Mutations in a nanobody directed at a Sphingopyxis DUF4180 domain-containing protein

The site on this target, a DUF4180 domain-containing protein from Sphingopyxis, posed a problem of mixed chemistry. Exposed tryptophan and tyrosine rings lay among acidic residues, amides and polar loops, so a binder had to cover hydrophobic surface without stranding hydrogen-bonding groups. All structures and binding changes described here were computed, not measured.

Target sequence: MTPSHSYHLMDTDGPILAREGDTNDFLSAAWENSATWLAVPRERLAADFFHLPTGLLGAVAQKFQNYNVGLAILGDIEGEKAASKAFRDFVYETNQRRALWFVANETAFREKLDAQN

Starting nanobody: EVQLVESGGGLVQPGGSLRLSCAASGRSDSPSSLGWYRQAPGKGRELVAGIRVAAGITGYADSVKGRFTISRDNAKNTLYLQMNSLRPEDTAVYYCAFTYRLPGTSRPKYETYWGQGTLVTVSS

A model of the two together, with the target as the first chain:
């Protein structure tokens, strides 16, 4: 039987993911909601997450992959994409894969997830 | 309504093994997901290993891959964690958690039950 996917949407209000160690609470939320994907509004993420040289994004993504949880970042990131070609290219590439997505909102995320079921 | 009892913790030398058990009672239906968490002094709680039952997927913290194995016995409603090649940094209180789907059909809702914890100390 091919695994089906489900998701949990984090509240917009709540503790900010600012350090790699903060990732643990987000992964716990996915497990406590029996989710194979966690949708995280960008408001829950520190600015450093979107700045590739900090390494925060890479560390968070690796943790999610280790626990076999997909990660979707919800929200407008056009400013960040405009400010960094590296980030823009990363977003384009990762959105072609099945582990980490940047999408505008929950509706877009559900459509993308449903296309893979 | 669900009671979880952990056992199997203790003091062990580095390189040793322990097997944690978590027996659940109070429900006859299957949980949606199961997990072992740990919390070392001064640190946040970390999911160590988990099972998503319907998907058949397990997940492990990177620091325990290849050393720890999560498993379950459905007939006994018991969750296990086999811990091999233990290191001092594995020292923590270990908690089991069972997550059940609540009645309802429009959006899935879940409730998680936690054990009281069992201490694992890895020291020479």
């Amino acid at each position: 039987m091919t695994p089906s996917h489900s998701y949990h949407l984090m509240d917009t209000d709540g503790p900010i993911l600012a350090r790699e160690g903060d990732t643990n609470d987000f992964l716990s939320a996915a497990w406590e909601n029996s989710a194979t994907w966690l949708a995280v509004p960008r408001e829950r993420l520190a600015a450093d997450f979107f700045h590739l040289p900090t390494g925060l994004l890479g560390a968070v993504a690796q943790k999610f992959q280790n626990y076999n949880v997909g990660l979707a970042i919800l929200g407008d990131i056009e400013g960040e994409k405009a400010a960094s070609k590296a980030f823009r290219d990363f977003v384009y590439e990762t959105n072609q894969r099945r582990a980490l997505w940047f999408v505008a909102n929950e509706t877009a995320f559900r459509e993308k997830l449903d296309a893979q079921n | 309504e669900v009671q979880l009892v952990e056992s199997g913790g203790g003091l062990v030398q580095p390189g040793g093994s322990l097997r944690l058990s978590c027996a659940a009672s109070g429900r006859s239906d299957s949980p949606s997901s199961l997990g072992w968490y740990r919390q070392a002094p001064g640190k946040g709680r970390e999911l160590v290993a988990g099972i998503r039952v319907a998907a058949g997927i397990t997940g492990y913290a990177d620091s325990v891959k290849g050393r720890f194995t999560i498993s379950r016995d459905n007939a006994k409603n018991t969750l296990y964690l086999q811990m091999n090649s233990l290191r001092p940094e594995d020292t923590a209180v270990y908690y089991c958690a069972f997550t059940y789907r609540l009645p309802g059909t429009s959006r899935p809702k879940y409730e998680t039950y936690w054990g009281q914890g069992t201490l694992v100390t890895v020291s020479s």

Residues were numbered sequentially along each chain, not by an antibody scheme. Each step mutated the incumbent, the best design so far, and was compared with it.

Step 1. T112→R replaced a CDR3 threonine that only grazed target E32. The mutation was strongly disfavored by the calculation, and no reliable binding mode emerged. Arginine might pair with a glutamate in principle, but its long side chain may not have fitted here.

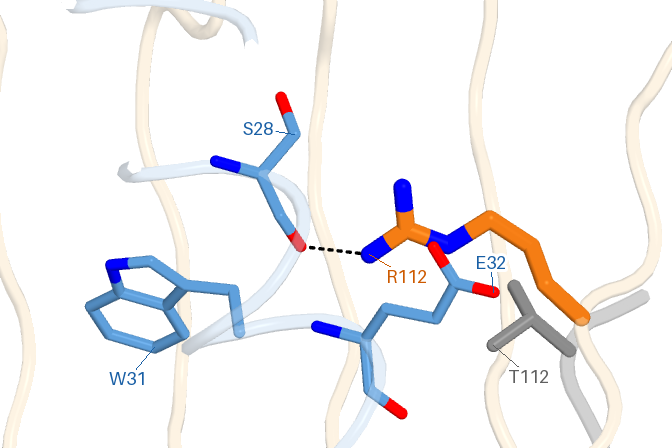
T112→R near target S28, W31 and E32, with the old side chain gray, the new one orange and target residues blue. In every panel, a dashed line is a polar contact in that particular model; the text goes by what most predictions agree on, which may be fewer bonds.

Step 2. G50→Y + Y110→S altered a CDR2 glycine at the fringe of target W31 and a CDR3 tyrosine resting on target N33 and S34. Predicted binding was greatly reduced, and the complex could not be modelled with confidence. Crowding at 50, loss of the ring at 110, or both could have been responsible.

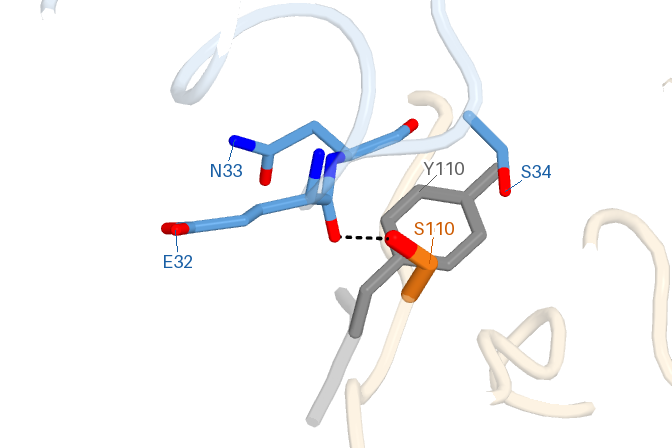
Y110→S with target E32, N33 and S34.

Step 3. Y110→F removed only the hydroxyl from the tyrosine lying against target N33 and S34. Predicted binding was essentially unchanged, and the incumbent stayed. Phenylalanine kept the same packing, suggesting that the hydroxyl was dispensable. Elsewhere, binder R107 lost both its salt bridge to target E106 and its proximity to the like-charged target R110, and binder W114 left target E32.

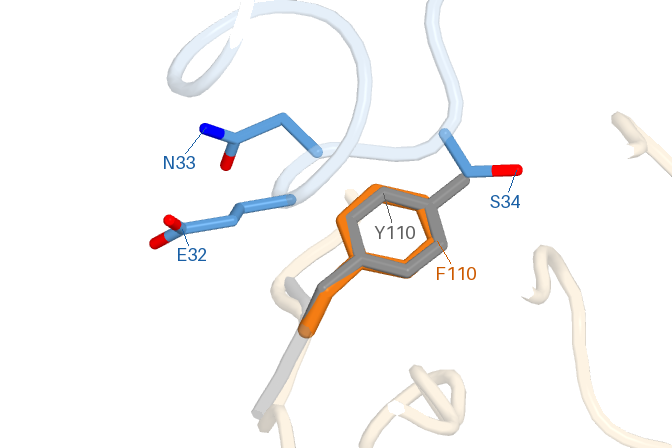
Y110→F with target E32, N33 and S34.

Step 4. Y110→K put a flexible, positively charged chain in place of the ring covering target N33 and S34. The variant underperformed badly in silico and had no dependable pose. Since phenylalanine had been tolerated, lysine probably lacked the flat surface needed to lie against these residues.

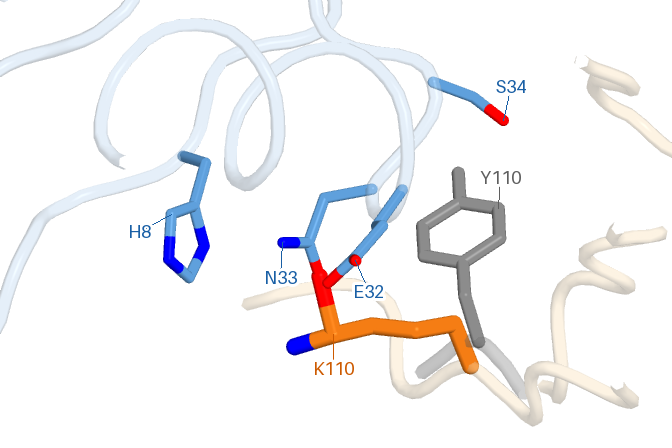
Y110→K with target H8, E32, N33 and S34.

Step 5. L34→M + T99→S changed a CDR1 leucine marginally in contact with target W31 and a CDR3 threonine marginally in contact with target W31 and E32. Predicted affinity increased, and the double mutant became the incumbent. Binder S99 packed on target E32 and hydrogen-bonded to its backbone, while binder M34 made no persistent contact. Binder R52 gained packing on target S34, whereas binder I57 and W114 lost theirs on target N68 and E32, respectively. Shedding a methyl group may have let the hydroxyl at 99 approach the backbone, but neither mutation was tested alone.

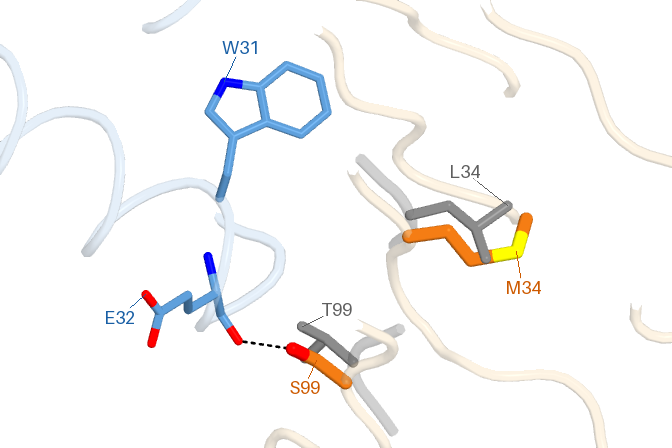
L34→M + T99→S with target W31 and E32.

Step 6. R107→Y replaced the CDR3 arginine that formed a salt bridge with target E106 while lying near target R110. Predicted affinity decreased, and the binder could not be placed reliably. Loss of the charge pair was a possible cause, but that bridge had vanished without penalty in step 3, so a poor fit of the ring may also have mattered.

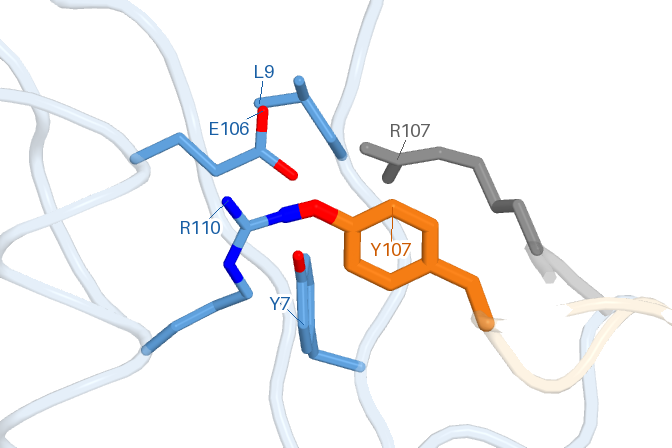
R107→Y with target Y7, L9, E106 and R110.

Step 7. T112→R was tried again, now alongside binder M34 and S99, with the threonine still just brushing target E32. The calculation again disfavored it heavily and yielded no trustworthy complex. The repetition suggested that arginine's size or charge was unsuitable here in either background.

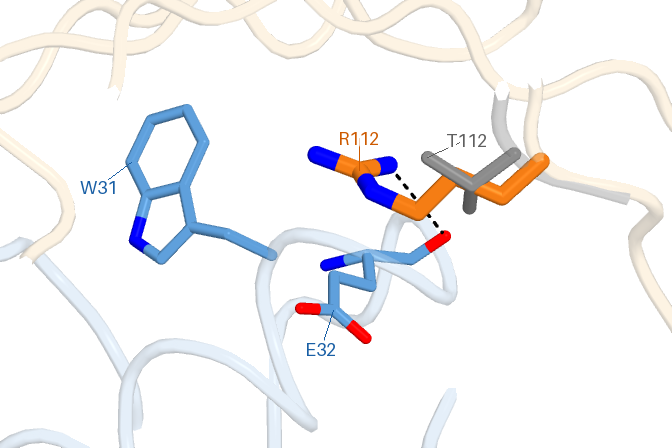
T112→R with target W31 and E32.

Step 8. G50→A added a methyl group where the binder's glycine scarcely reached target W31. The variant performed about as well as the incumbent in silico and was not retained. Alanine packed on W31, but binder A61 lost contact with target Y67 and binder R107 lost its salt bridge to target E106. There was evidently room for a methyl, though any gain may have been offset by these losses.

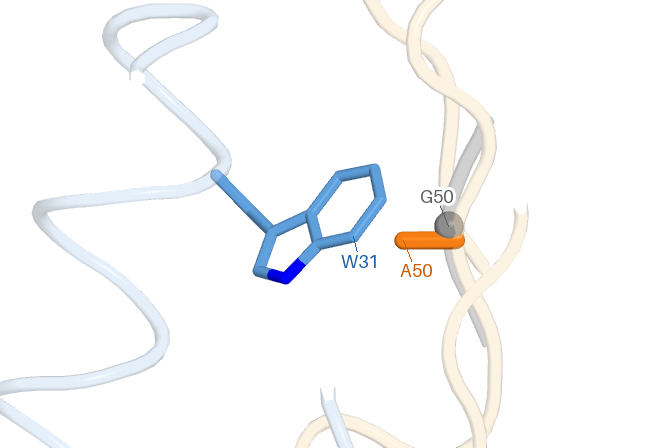
G50→A with target W31.

Step 9. S99→G + Y110→P removed the serine hydrogen-bonded to the backbone of target E32 and the ring packed on target N33 and S34. Predicted affinity decreased sharply, with no credible pose remaining. Besides deleting these side chains, glycine and proline could have reshaped CDR3; their separate effects were not resolved.

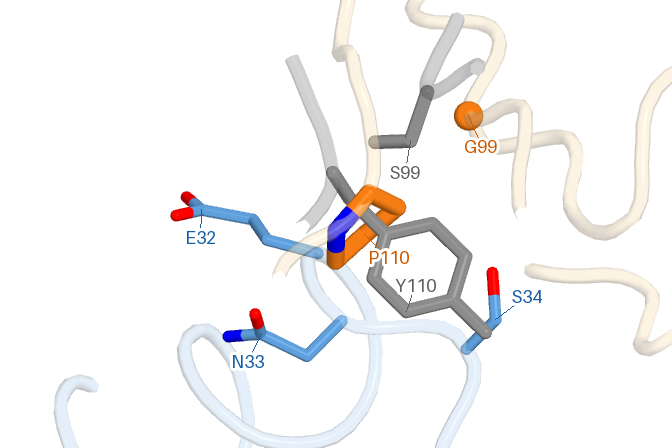
S99→G + Y110→P with target E32, N33 and S34.

Step 10. I51→W enlarged a CDR2 residue that had little contact with target W31. The calculation showed no clear preference, so isoleucine was kept. Tryptophan likewise made only glancing contact, probably because this side chain pointed away from the interface.

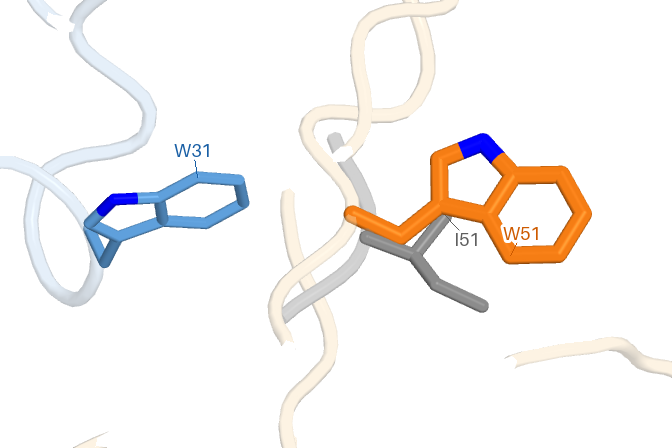
I51→W with target W31.

Step 11. Y110→Q offered a neutral amide in place of the ring on target N33 and S34. Predicted binding was severely reduced, and no convincing arrangement was found. Together with the lysine and phenylalanine results, this implied that aromatic shape mattered more than hydrogen bonding, despite the polar target surface.

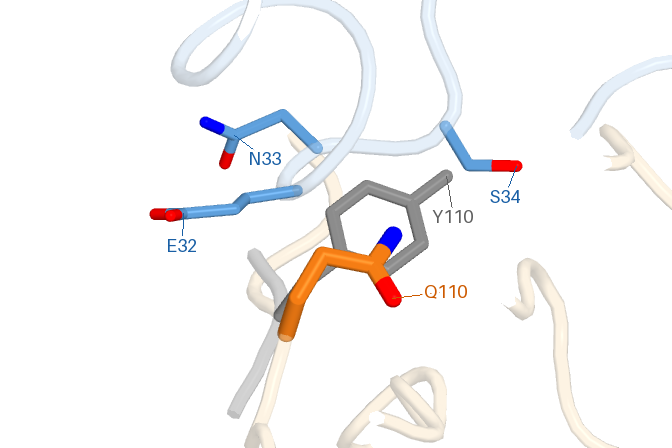
Y110→Q with target E32, N33 and S34.

Step 12. S99→L substituted a branched hydrocarbon for the serine that packed on target E32 and bonded to its backbone. This design underperformed the incumbent by a wide margin in silico, and its placement was uncertain. Leucine could not make the side-chain hydrogen bond and was probably too bulky for so close an approach.

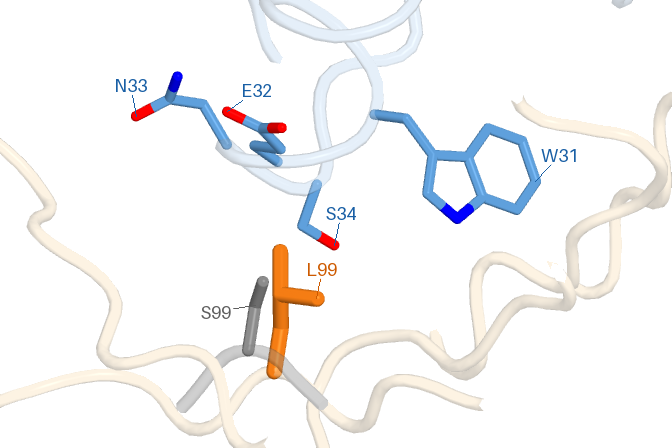
S99→L with target W31, E32, N33 and S34.

Step 13. R52→N shortened a CDR2 arginine that packed on target W31, S34 and T36 and hydrogen-bonded to the backbones of target A35 and N68. Predicted binding was greatly improved, and the mutation was carried forward. Asparagine still packed on W31 and S34 and bonded instead to the S34 backbone, while binder E46 gained contact with target N24. Despite its many contacts, arginine may have been costly to bury without an acidic partner.

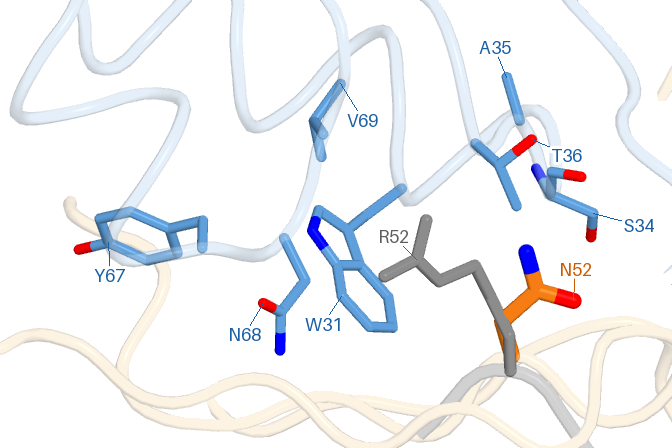
R52→N with target W31, S34, A35, T36, Y67, N68 and V69.

Step 14. N52→M exchanged that asparagine, packed on target W31 and S34 and bonded to the S34 backbone, for a longer nonpolar residue. The variant outperformed the incumbent in silico and replaced it. Methionine gave up the hydrogen bond but packed across target W31, S34, A35 and T36, and binder I57 also reached T36. The progression from arginine through asparagine to methionine suggested that this spot rewarded uncharged packing over polar bonding.

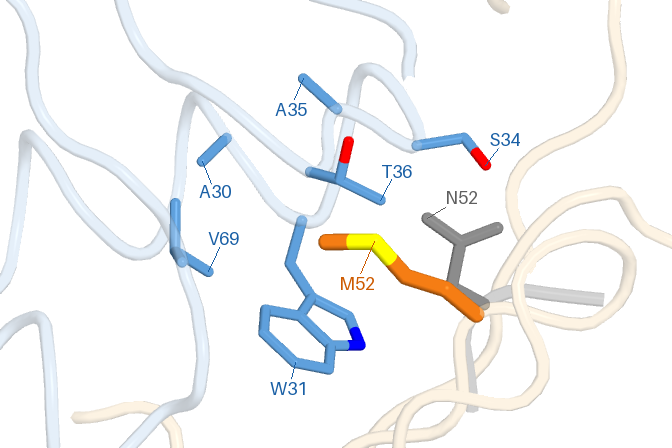
N52→M with target A30, W31, S34, A35, T36 and V69.

Step 15. S33→P replaced a CDR1 serine that hydrogen-bonded to the backbone of target W31 and packed on target S34. Predicted affinity decreased steeply. Proline packed on target E32 and S34 but lacked the bond to W31. The backbone bond from binder S32 to target S34 also disappeared, as did packing of binder M52 on target T36 and binder S99 on target E32. Proline probably both removed a donor and distorted the loop.

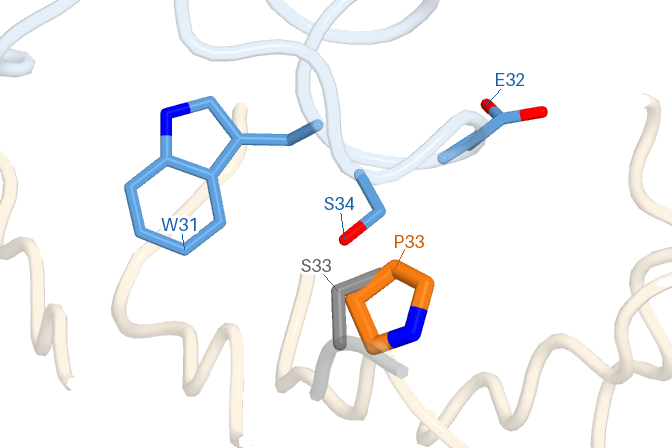
S33→P with target W31, E32 and S34.

The best design was that of step 14, carrying L34→M + R52→M + T99→S. Its predicted binding was greatly improved over the start, and its interface was modelled confidently.

Final nanobody: EVQLVESGGGLVQPGGSLRLSCAASGRSDSPSSMGWYRQAPGKGRELVAGIMVAAGITGYADSVKGRFTISRDNAKNTLYLQMNSLRPEDTAVYYCAFSYRLPGTSRPKYETYWGQGTLVTVSS

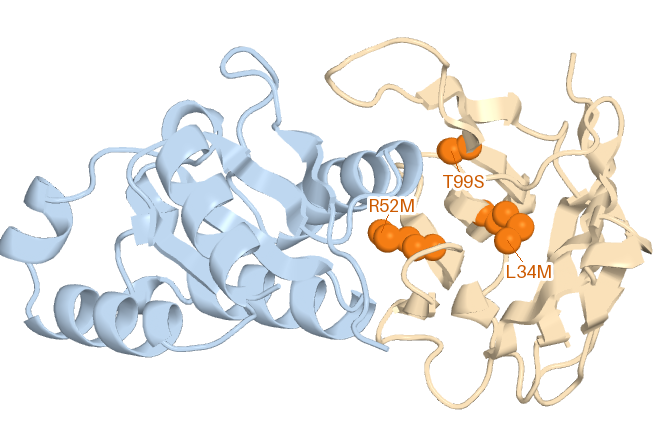
The final complex, with the target pale blue, the binder pale orange and side chains differing from the start shown as orange spheres.

Overall, the predictions favored close coverage of the target stretch from W31 to T36. At binder position 52 they preferred an uncharged side chain, with methionine the best tried, and at 110 an aromatic ring, tyrosine or phenylalanine, against target N33 and S34. Serines at binder 33 and 99 supplied hydrogen bonds to the target backbone, although S99 was only introduced together with M34. Arginine was preferred to tyrosine at binder 107, near target E106. Binder L47, T58, A61 and K65, never varied, held target N66 to N68 in the model, while added bulk brought no predicted gain from alanine at binder 50 or tryptophan at 51. The calculations argued against arginine at binder 52 or 112, proline at 33, leucine at 99, and flexible polar replacements for the ring at 110.